Researcher: The target is a DUF3892 domain-containing protein from the unclassified Parcubacteria group, possibly just one domain of it. The binder is a nanobody, numbered sequentially along its chain.

Target sequence: MAVRITEIAPKITPRPENVVVAHSSIQNFKWVNEQTLQTGVSSLPVMFDWIVNKKGQAFVKIGNNLPVPVFGTVAPTGQQYLRCLRNSSWSDELLELPLIIS

Starting nanobody: QVQLVESGGGLVQAGGSLRLSCAASGITSSISVVGWYRQAPGKERELVAGIFSDFPFTYYADSVKGRFTISRDNAKNTVYLQMNSLKPEDTAVYYCAADMAGRTSGLYWGQGTQVTVSS

Predicted structure:
Amino acid sequence: MAVRITEIAPKITPRPENVVVAHSSIQNFKWVNEQTLQTGVSSLPVMFDWIVNKKGQAFVKIGNNLPVPVFGTVAPTGQQYLRCLRNSSWSDELLELPLIIS
Amino acid sequence: QVQLVESGGGLVQAGGSLRLSCAASGITSSISVVGWYRQAPGKERELVAGIFSDFPFTYYADSVKGRFTISRDNAKNTVYLQMNSLKPEDTAVYYCAADMAGRTSGLYWGQGTQVTVSS
Repeated sequence: MAVRITEIAPKITPRPENVVVAHSSIQNFKWVNEQTLQTGVSSLPVMFDWIVNKKGQAFVKIGNNLPVPVFGTVAPTGQQYLRCLRNSSWSDELLELPLIIS
Repeated sequence: QVQLVESGGGLVQAGGSLRLSCAASGITSSISVVGWYRQAPGKERELVAGIFSDFPFTYYADSVKGRFTISRDNAKNTVYLQMNSLKPEDTAVYYCAADMAGRTSGLYWGQGTQVTVSS
């Protein structure tokens, strides 16, 4: 089972004119199950555990680009967060996603 | 460097099947994802299907789900697109594209193979 992450929510929302999002500040993820088309919103701890410990498969697709898988990682401060891994390098496609509204 | 060569295109009647091949040569161990794109006359290229080297997931555009299957033979460095139940709307030039580790821009592209589905 794979989910496509479609929207993100940082700590402070909604502030469209001040949308500055770092990966470590993303608190919630909206997703679509690619097989069933079911949607949901999951918190960072839930998504991290599912991807890292339960081997859940998540990816991001921006426009007409090839999809990019999402993995868990740890900031220098020790904080756990999610990030895309493109070509064996961490990449920023999660930050290109629209914000969850409401 | 990587070279991608598509084959298997041709003319087929609606409802028929074709299998496209994308053979990769060169530094193929760095390929992270391969995709099939198509471009119909007067339209932008669109991603049809994708397959990762190290991620057990395949992607399909909604327009081809259930009809097309992407697969890979690692021993031959070849990615396949099995196209079943073909429709005239599937008529396009089909390109394979690869994204590679250590590259920050652009995809490697094949030269394309024509698929024509007659009604």

What is the site like?

Modeller: It spans strands and loops of the target. A hydrophobic stretch from Leu66 through Pro69, together with Phe59 and Phe71, meets the nanobody's CDR2, CDR1 and framework. The target's polar Arg86 and Asn87 face CDR3, and Asn87 also meets CDR1. All structures and binding effects here are computed, with no experimental measurement behind them.

Researcher: Call the best design so far the parent. True or false: with S32L in CDR1, the candidate no longer binds as well as the parent.

Modeller: True, it is predicted to bind less well. The binder's Ser32 rests against the target's Asn87 and hydrogen bonds to it. Leucine has no hydroxyl and finds no stable contact. The binder's Asp99 also loses its salt bridge to the target's Arg86, suggesting that a bulky hydrophobic group unsettles this polar corner.

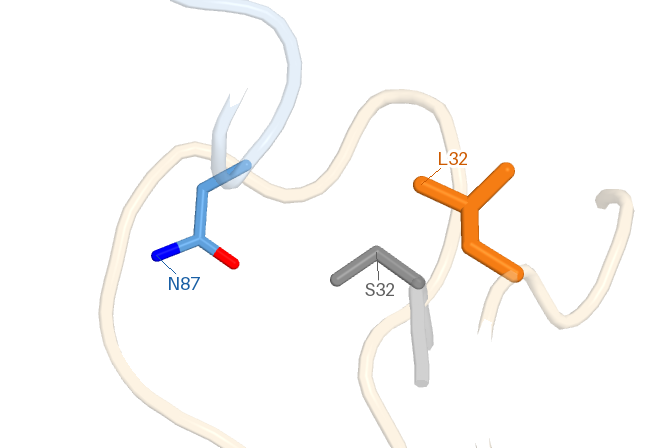
S32L beside the target's Asn87, with the old side chain gray, the new one orange and target residues blue. Throughout, dashed lines are the polar contacts of just the one model drawn; the discussion ignores those that don't recur across predictions.

Researcher: Say we engineer A101P into CDR3. Gain, loss, or no real change?

Modeller: No real change is predicted. Proline sits against the target's Asn87 as alanine does, so the loop seems to accept its rigid ring. The binder's Tyr37 and Asp99 add contact with the target's Asn64 and Arg86, respectively, without clear benefit. The parent stays.

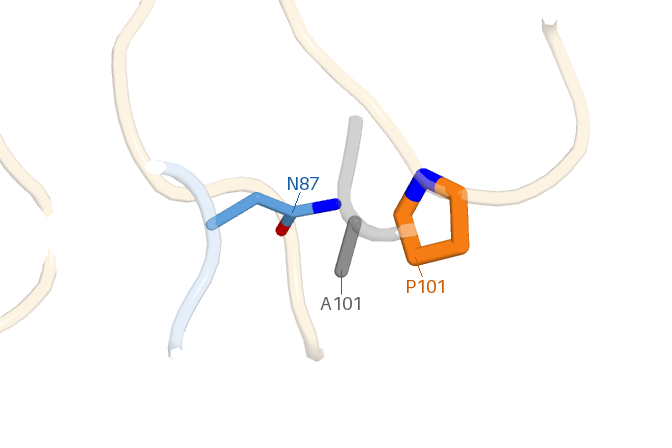
A101P and the target's Asn87, with the old binder laid onto the new pose.

Researcher: Would you expect P56M, in CDR2, to loosen the binder's hold?

Modeller: No, the modelled hold is about the same. The binder's Pro56 lies against the target's Gln57, while methionine only grazes it. That contact apparently contributes little, and proline is retained.

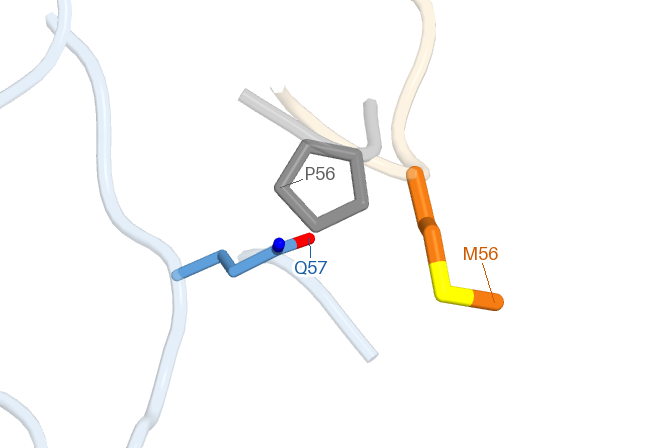
P56M near the target's Gln57.

Researcher: Briefly: S32A and binding?

Modeller: It impairs predicted binding. Alanine removes the hydroxyl that bonds to the target's Asn87 and hardly reaches that residue. The binder's Gly102 gains a backbone hydrogen bond with Asn87, which does not make up the difference. Being small is evidently not enough at position 32.

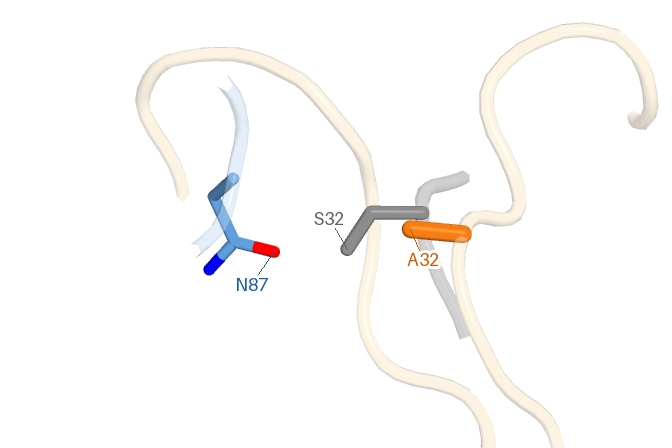
S32A near the target's Asn87.

Researcher: How does D99A, in CDR3, compare with the parent?

Modeller: It is predicted to underperform by a wide margin. The binder's Asp99 forms a salt bridge with the target's Arg86 and a hydrogen bond with Asn87. Alanine can make neither, and the candidate has no reliable modelled placement on the target. The carboxylate probably anchors this side of the interface.

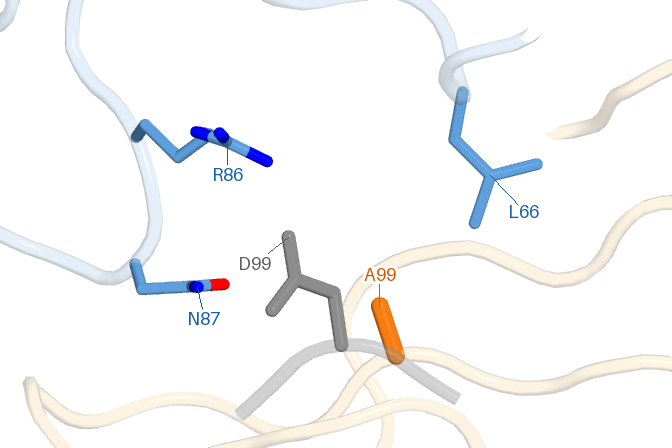
D99A with the target's Leu66, Arg86 and Asn87.

Researcher: True or false: with D99L, the candidate binds less well than the parent.

Modeller: True, and the predicted loss is large, again without a trustworthy binding geometry. Leucine branches like aspartate and is roughly similar in size, but offers the target's Arg86 and Asn87 neither charge nor hydrogen bonding. Together with alanine, it suggests that the position needs aspartate's chemistry more than its bulk.

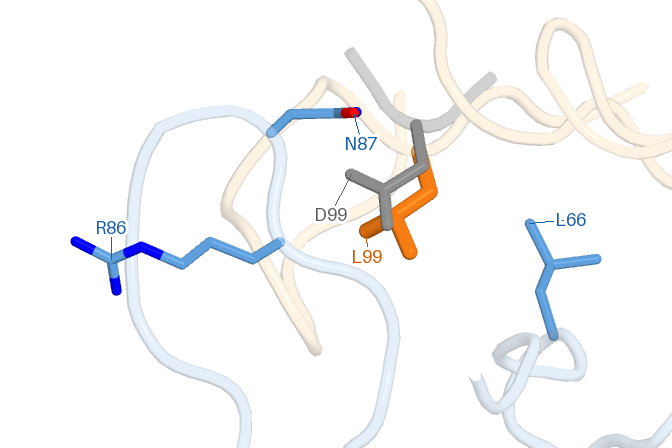
D99L with the target's Leu66, Arg86 and Asn87.

Researcher: Say we put G102V into CDR3. Gain, loss, or no real change?

Modeller: A predicted loss. Glycine and valine both just brush the target's Asn87, but the binder's Ser32 and Ala101 lose their close packing against it. The effect may be indirect, since a branched valine restricts backbone shapes that glycine allows.

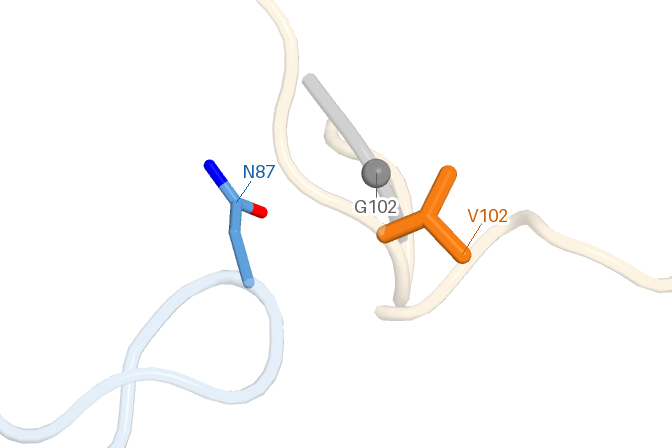
G102V and the target's Asn87, with the old binder laid onto the new pose.

Researcher: Would you expect Y59N, in CDR2, to loosen the hold?

Modeller: Yes, the predicted hold is far looser. The binder's Tyr59 spreads across the target's Phe59, Lys61 and Pro67. With asparagine, no dependable complex emerges. A short amide probably cannot cover the surface that a broad aromatic ring does.

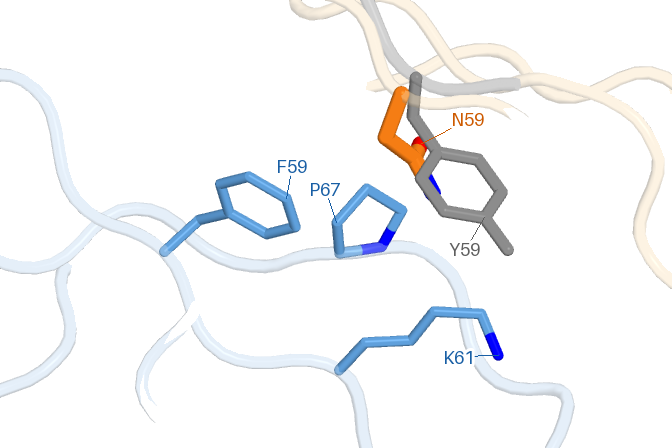
Y59N with the target's Phe59, Lys61 and Pro67.

Researcher: Briefly: F52L, also in CDR2?

Modeller: It weakens binding in the prediction. The binder's Phe52 lies along the target's Pro67, Val68 and Pro69, whereas leucine keeps only Pro67. The binder's Pro56 also loses contact with the target's Gln57. Leucine is hydrophobic too, but seems to lack the reach and flat face that suit this stretch.

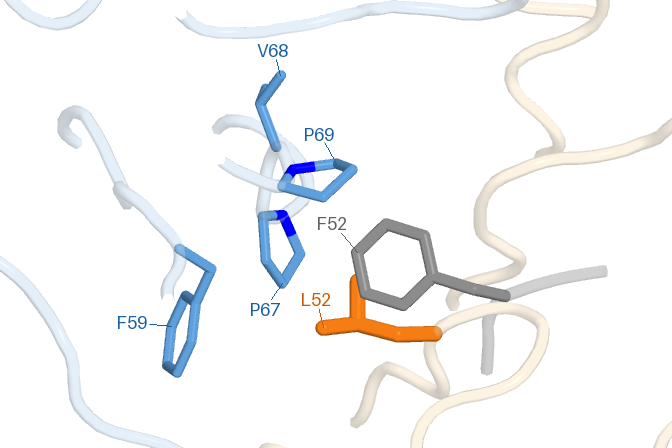
F52L with the target's Phe59, Pro67, Val68 and Pro69.

Researcher: Evaluate P56D against the parent.

Modeller: It probably matches the parent in predicted binding. Aspartate replaces proline's packing against the target's Gln57 with a hydrogen bond, and the binder's Phe52 picks up the target's Phe59. With proline, methionine and aspartate faring alike, position 56 looks tolerant. The parent is unchanged.

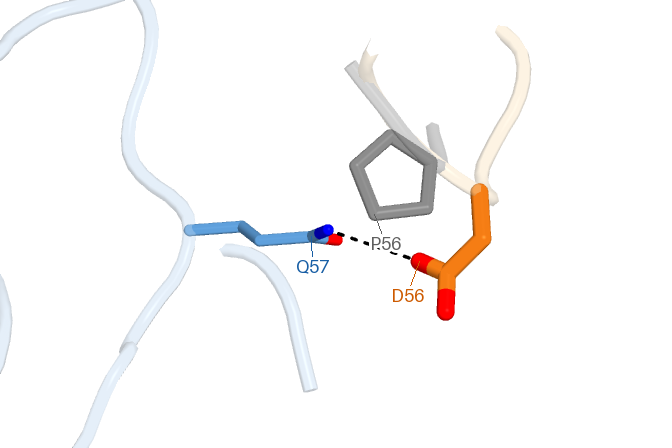
P56D beside the target's Gln57.

Researcher: True or false: with F57M in CDR2, the candidate no longer binds as well as the parent.

Modeller: False; it is predicted to bind far better. The binder's Phe57 touches the target's Ala2 and Phe59. Methionine keeps those and adds the target's Gln57, Ala58 and Pro69. Other binder residues gain too: Val33 reaches the target's Pro67, Phe52 its Phe59, and Tyr59 its Arg4. A flexible, unbranched chain probably follows this surface better than a rigid ring, letting its neighbours settle closer. This candidate becomes the parent.

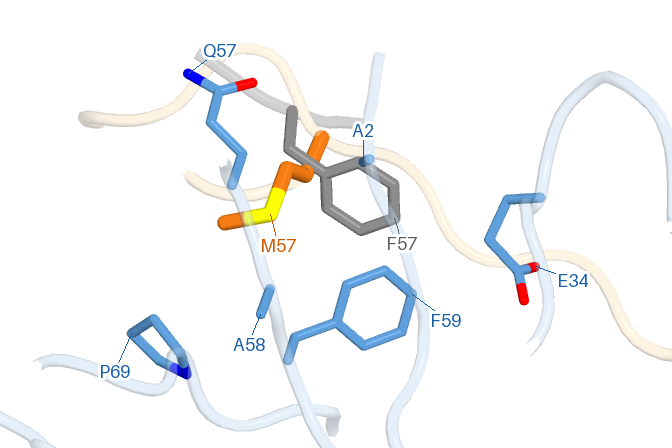
F57M with the target's Ala2, Glu34, Gln57, Ala58, Phe59 and Pro69.

Researcher: Say we now introduce M57Y. Gain, loss, or no real change?

Modeller: A large predicted loss. Tyrosine keeps the target's Ala2 and Phe59 and reaches Glu34, but gives up Gln57, Ala58 and Pro69. The binder's Val33 and Phe52 lose their recent gains, and its Phe55 trades the target's Phe71 for Gln57. Both aromatic residues trail methionine here, which supports the idea that a ring fits poorly.

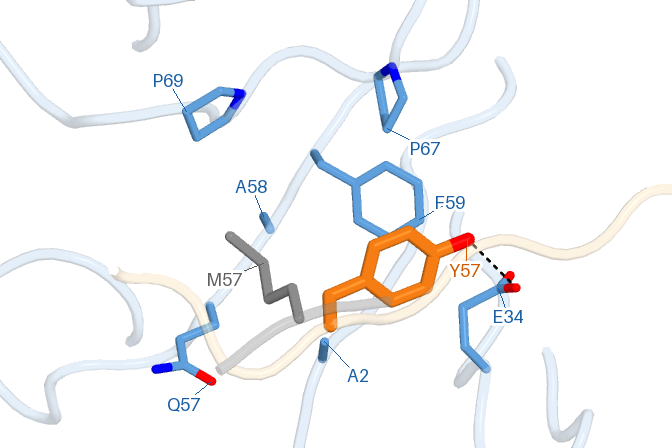
M57Y with the target's Ala2, Glu34, Gln57, Ala58, Phe59, Pro67 and Pro69.

Researcher: Would you expect Y59P to loosen the hold?

Modeller: Yes, greatly, by prediction. In this parent, the binder's Tyr59 covers the target's Arg4, Phe59 and Lys61. With proline, the modelled binder has no convincing position on the target. Like asparagine, proline removes the broad ring, and it may also disturb the binder's local backbone.

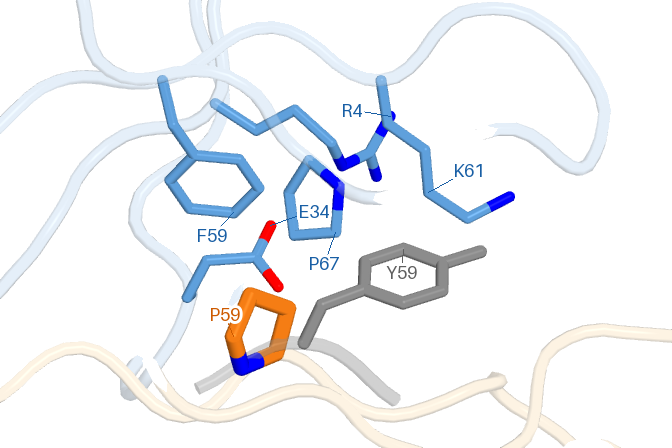
Y59P with the target's Arg4, Glu34, Phe59, Lys61 and Pro67.

Researcher: Briefly: M100K, in CDR3?

Modeller: It impairs computed binding. The binder's Met100 hydrogen bonds to the target's Asn87 through its backbone, and lysine preserves that. Around it, the binder's Asp99 and Ser32 gain backbone bonds to Asn87, but Asp99 loses its original bond there and Ala101 loses contact. A positive charge near the target's Arg86 might be unfavorable, though these mixed changes leave the cause unclear.

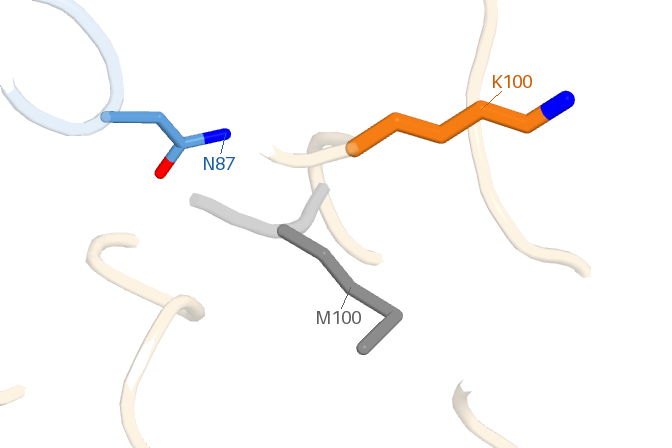
M100K beside the target's Asn87.

Researcher: How does S32N measure up to the parent?

Modeller: It is expected to bind less well. Asparagine hydrogen bonds to the target's Asn87, as serine does, and the only contact lost is elsewhere, between the binder's Tyr59 and the target's Arg4. That hardly explains the result. Since leucine and alanine also fall short, serine's combination of small size and a hydroxyl may be what suits this spot.

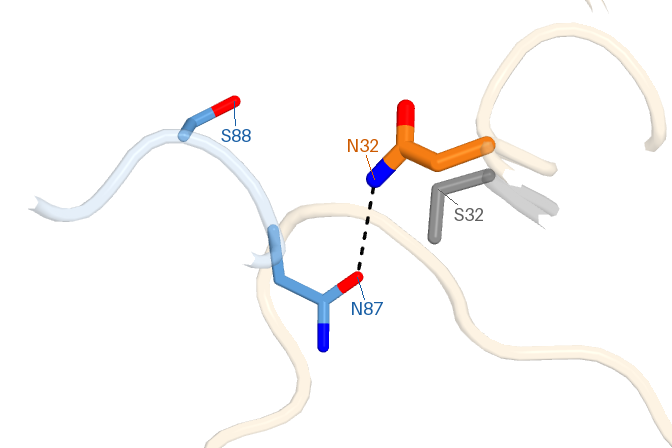
S32N with the target's Asn87 and Ser88.

Researcher: True or false: with G35L in CDR1, the candidate binds less well than the parent.

Modeller: True, much less well in the prediction, with no credible bound arrangement. The binder's Gly35 makes only glancing contact with the target's Leu66, which is flanked by the binder's Val33, Tyr37, Leu47 and Leu107. Glycine probably leaves room for Leu66, and an added side chain would crowd it.

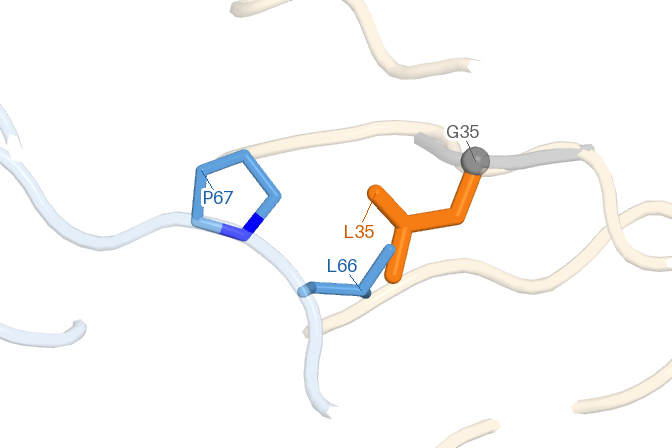
G35L with the target's Leu66 and Pro67, the variant laid onto the earlier design's pose.

Researcher: Say we engineer F55L into CDR2. Gain, loss, or no real change?

Modeller: A predicted gain. Leucine nestles against the target's Pro69 and Phe71, just as phenylalanine does, so the contacts do not reveal why. The smaller hydrophobic side chain may simply fit more comfortably. This mutation is carried forward.

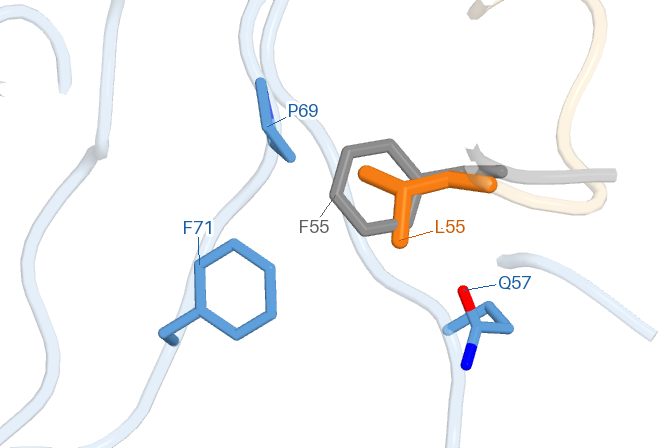
F55L with the target's Gln57, Pro69 and Phe71.

Researcher: Which design comes out best overall?

Modeller: The one carrying F55L/F57M. It is predicted to bind far better than the starting nanobody, and its interface is modelled with confidence.

Final sequence: QVQLVESGGGLVQAGGSLRLSCAASGITSSISVVGWYRQAPGKERELVAGIFSDLPMTYYADSVKGRFTISRDNAKNTVYLQMNSLKPEDTAVYYCAADMAGRTSGLYWGQGTQVTVSS

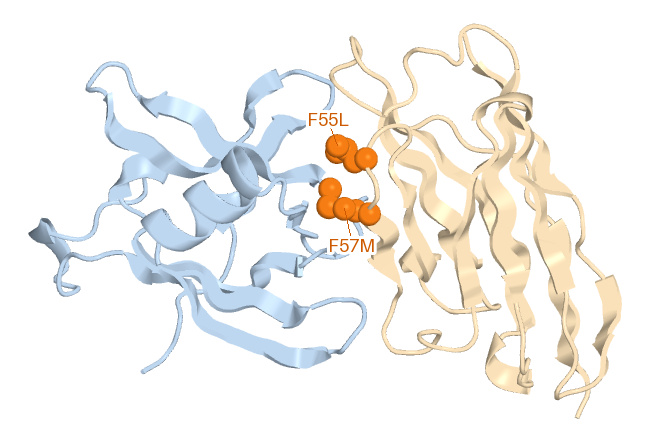
The whole final complex, with the target pale blue, the binder pale orange and the side chains changed by F55L/F57M as orange spheres.

Researcher: What does this target want from a binder?

Modeller: The predictions favor well-fitted hydrophobic side chains in CDR2, across the target's Phe59, Pro67, Pro69 and Phe71. That means flexible methionine at binder position 57 and leucine at 55, but aromatic rings at 52 and 59. Opposite the target's Arg86 and Asn87, they favor the carboxylate of the binder's Asp99 and the small hydroxyl of its Ser32.

They also favor keeping the binder's Gly35, Met100 and Gly102, while positions 56 and 101 tolerate the substitutions tried. The framework's Tyr37, Arg45 and Leu47 hydrogen bond to the target's Asn64, and its Lys65 pairs with the target's Glu34 while lying near the like-charged Arg4, though no candidate tests these positions.

The changes to avoid, on these predictions, are a ring at 57, loss of the ring at 52 or 59, a nonpolar residue at 99, the tried replacements for serine at 32, lysine at 100, and bulk in place of either glycine.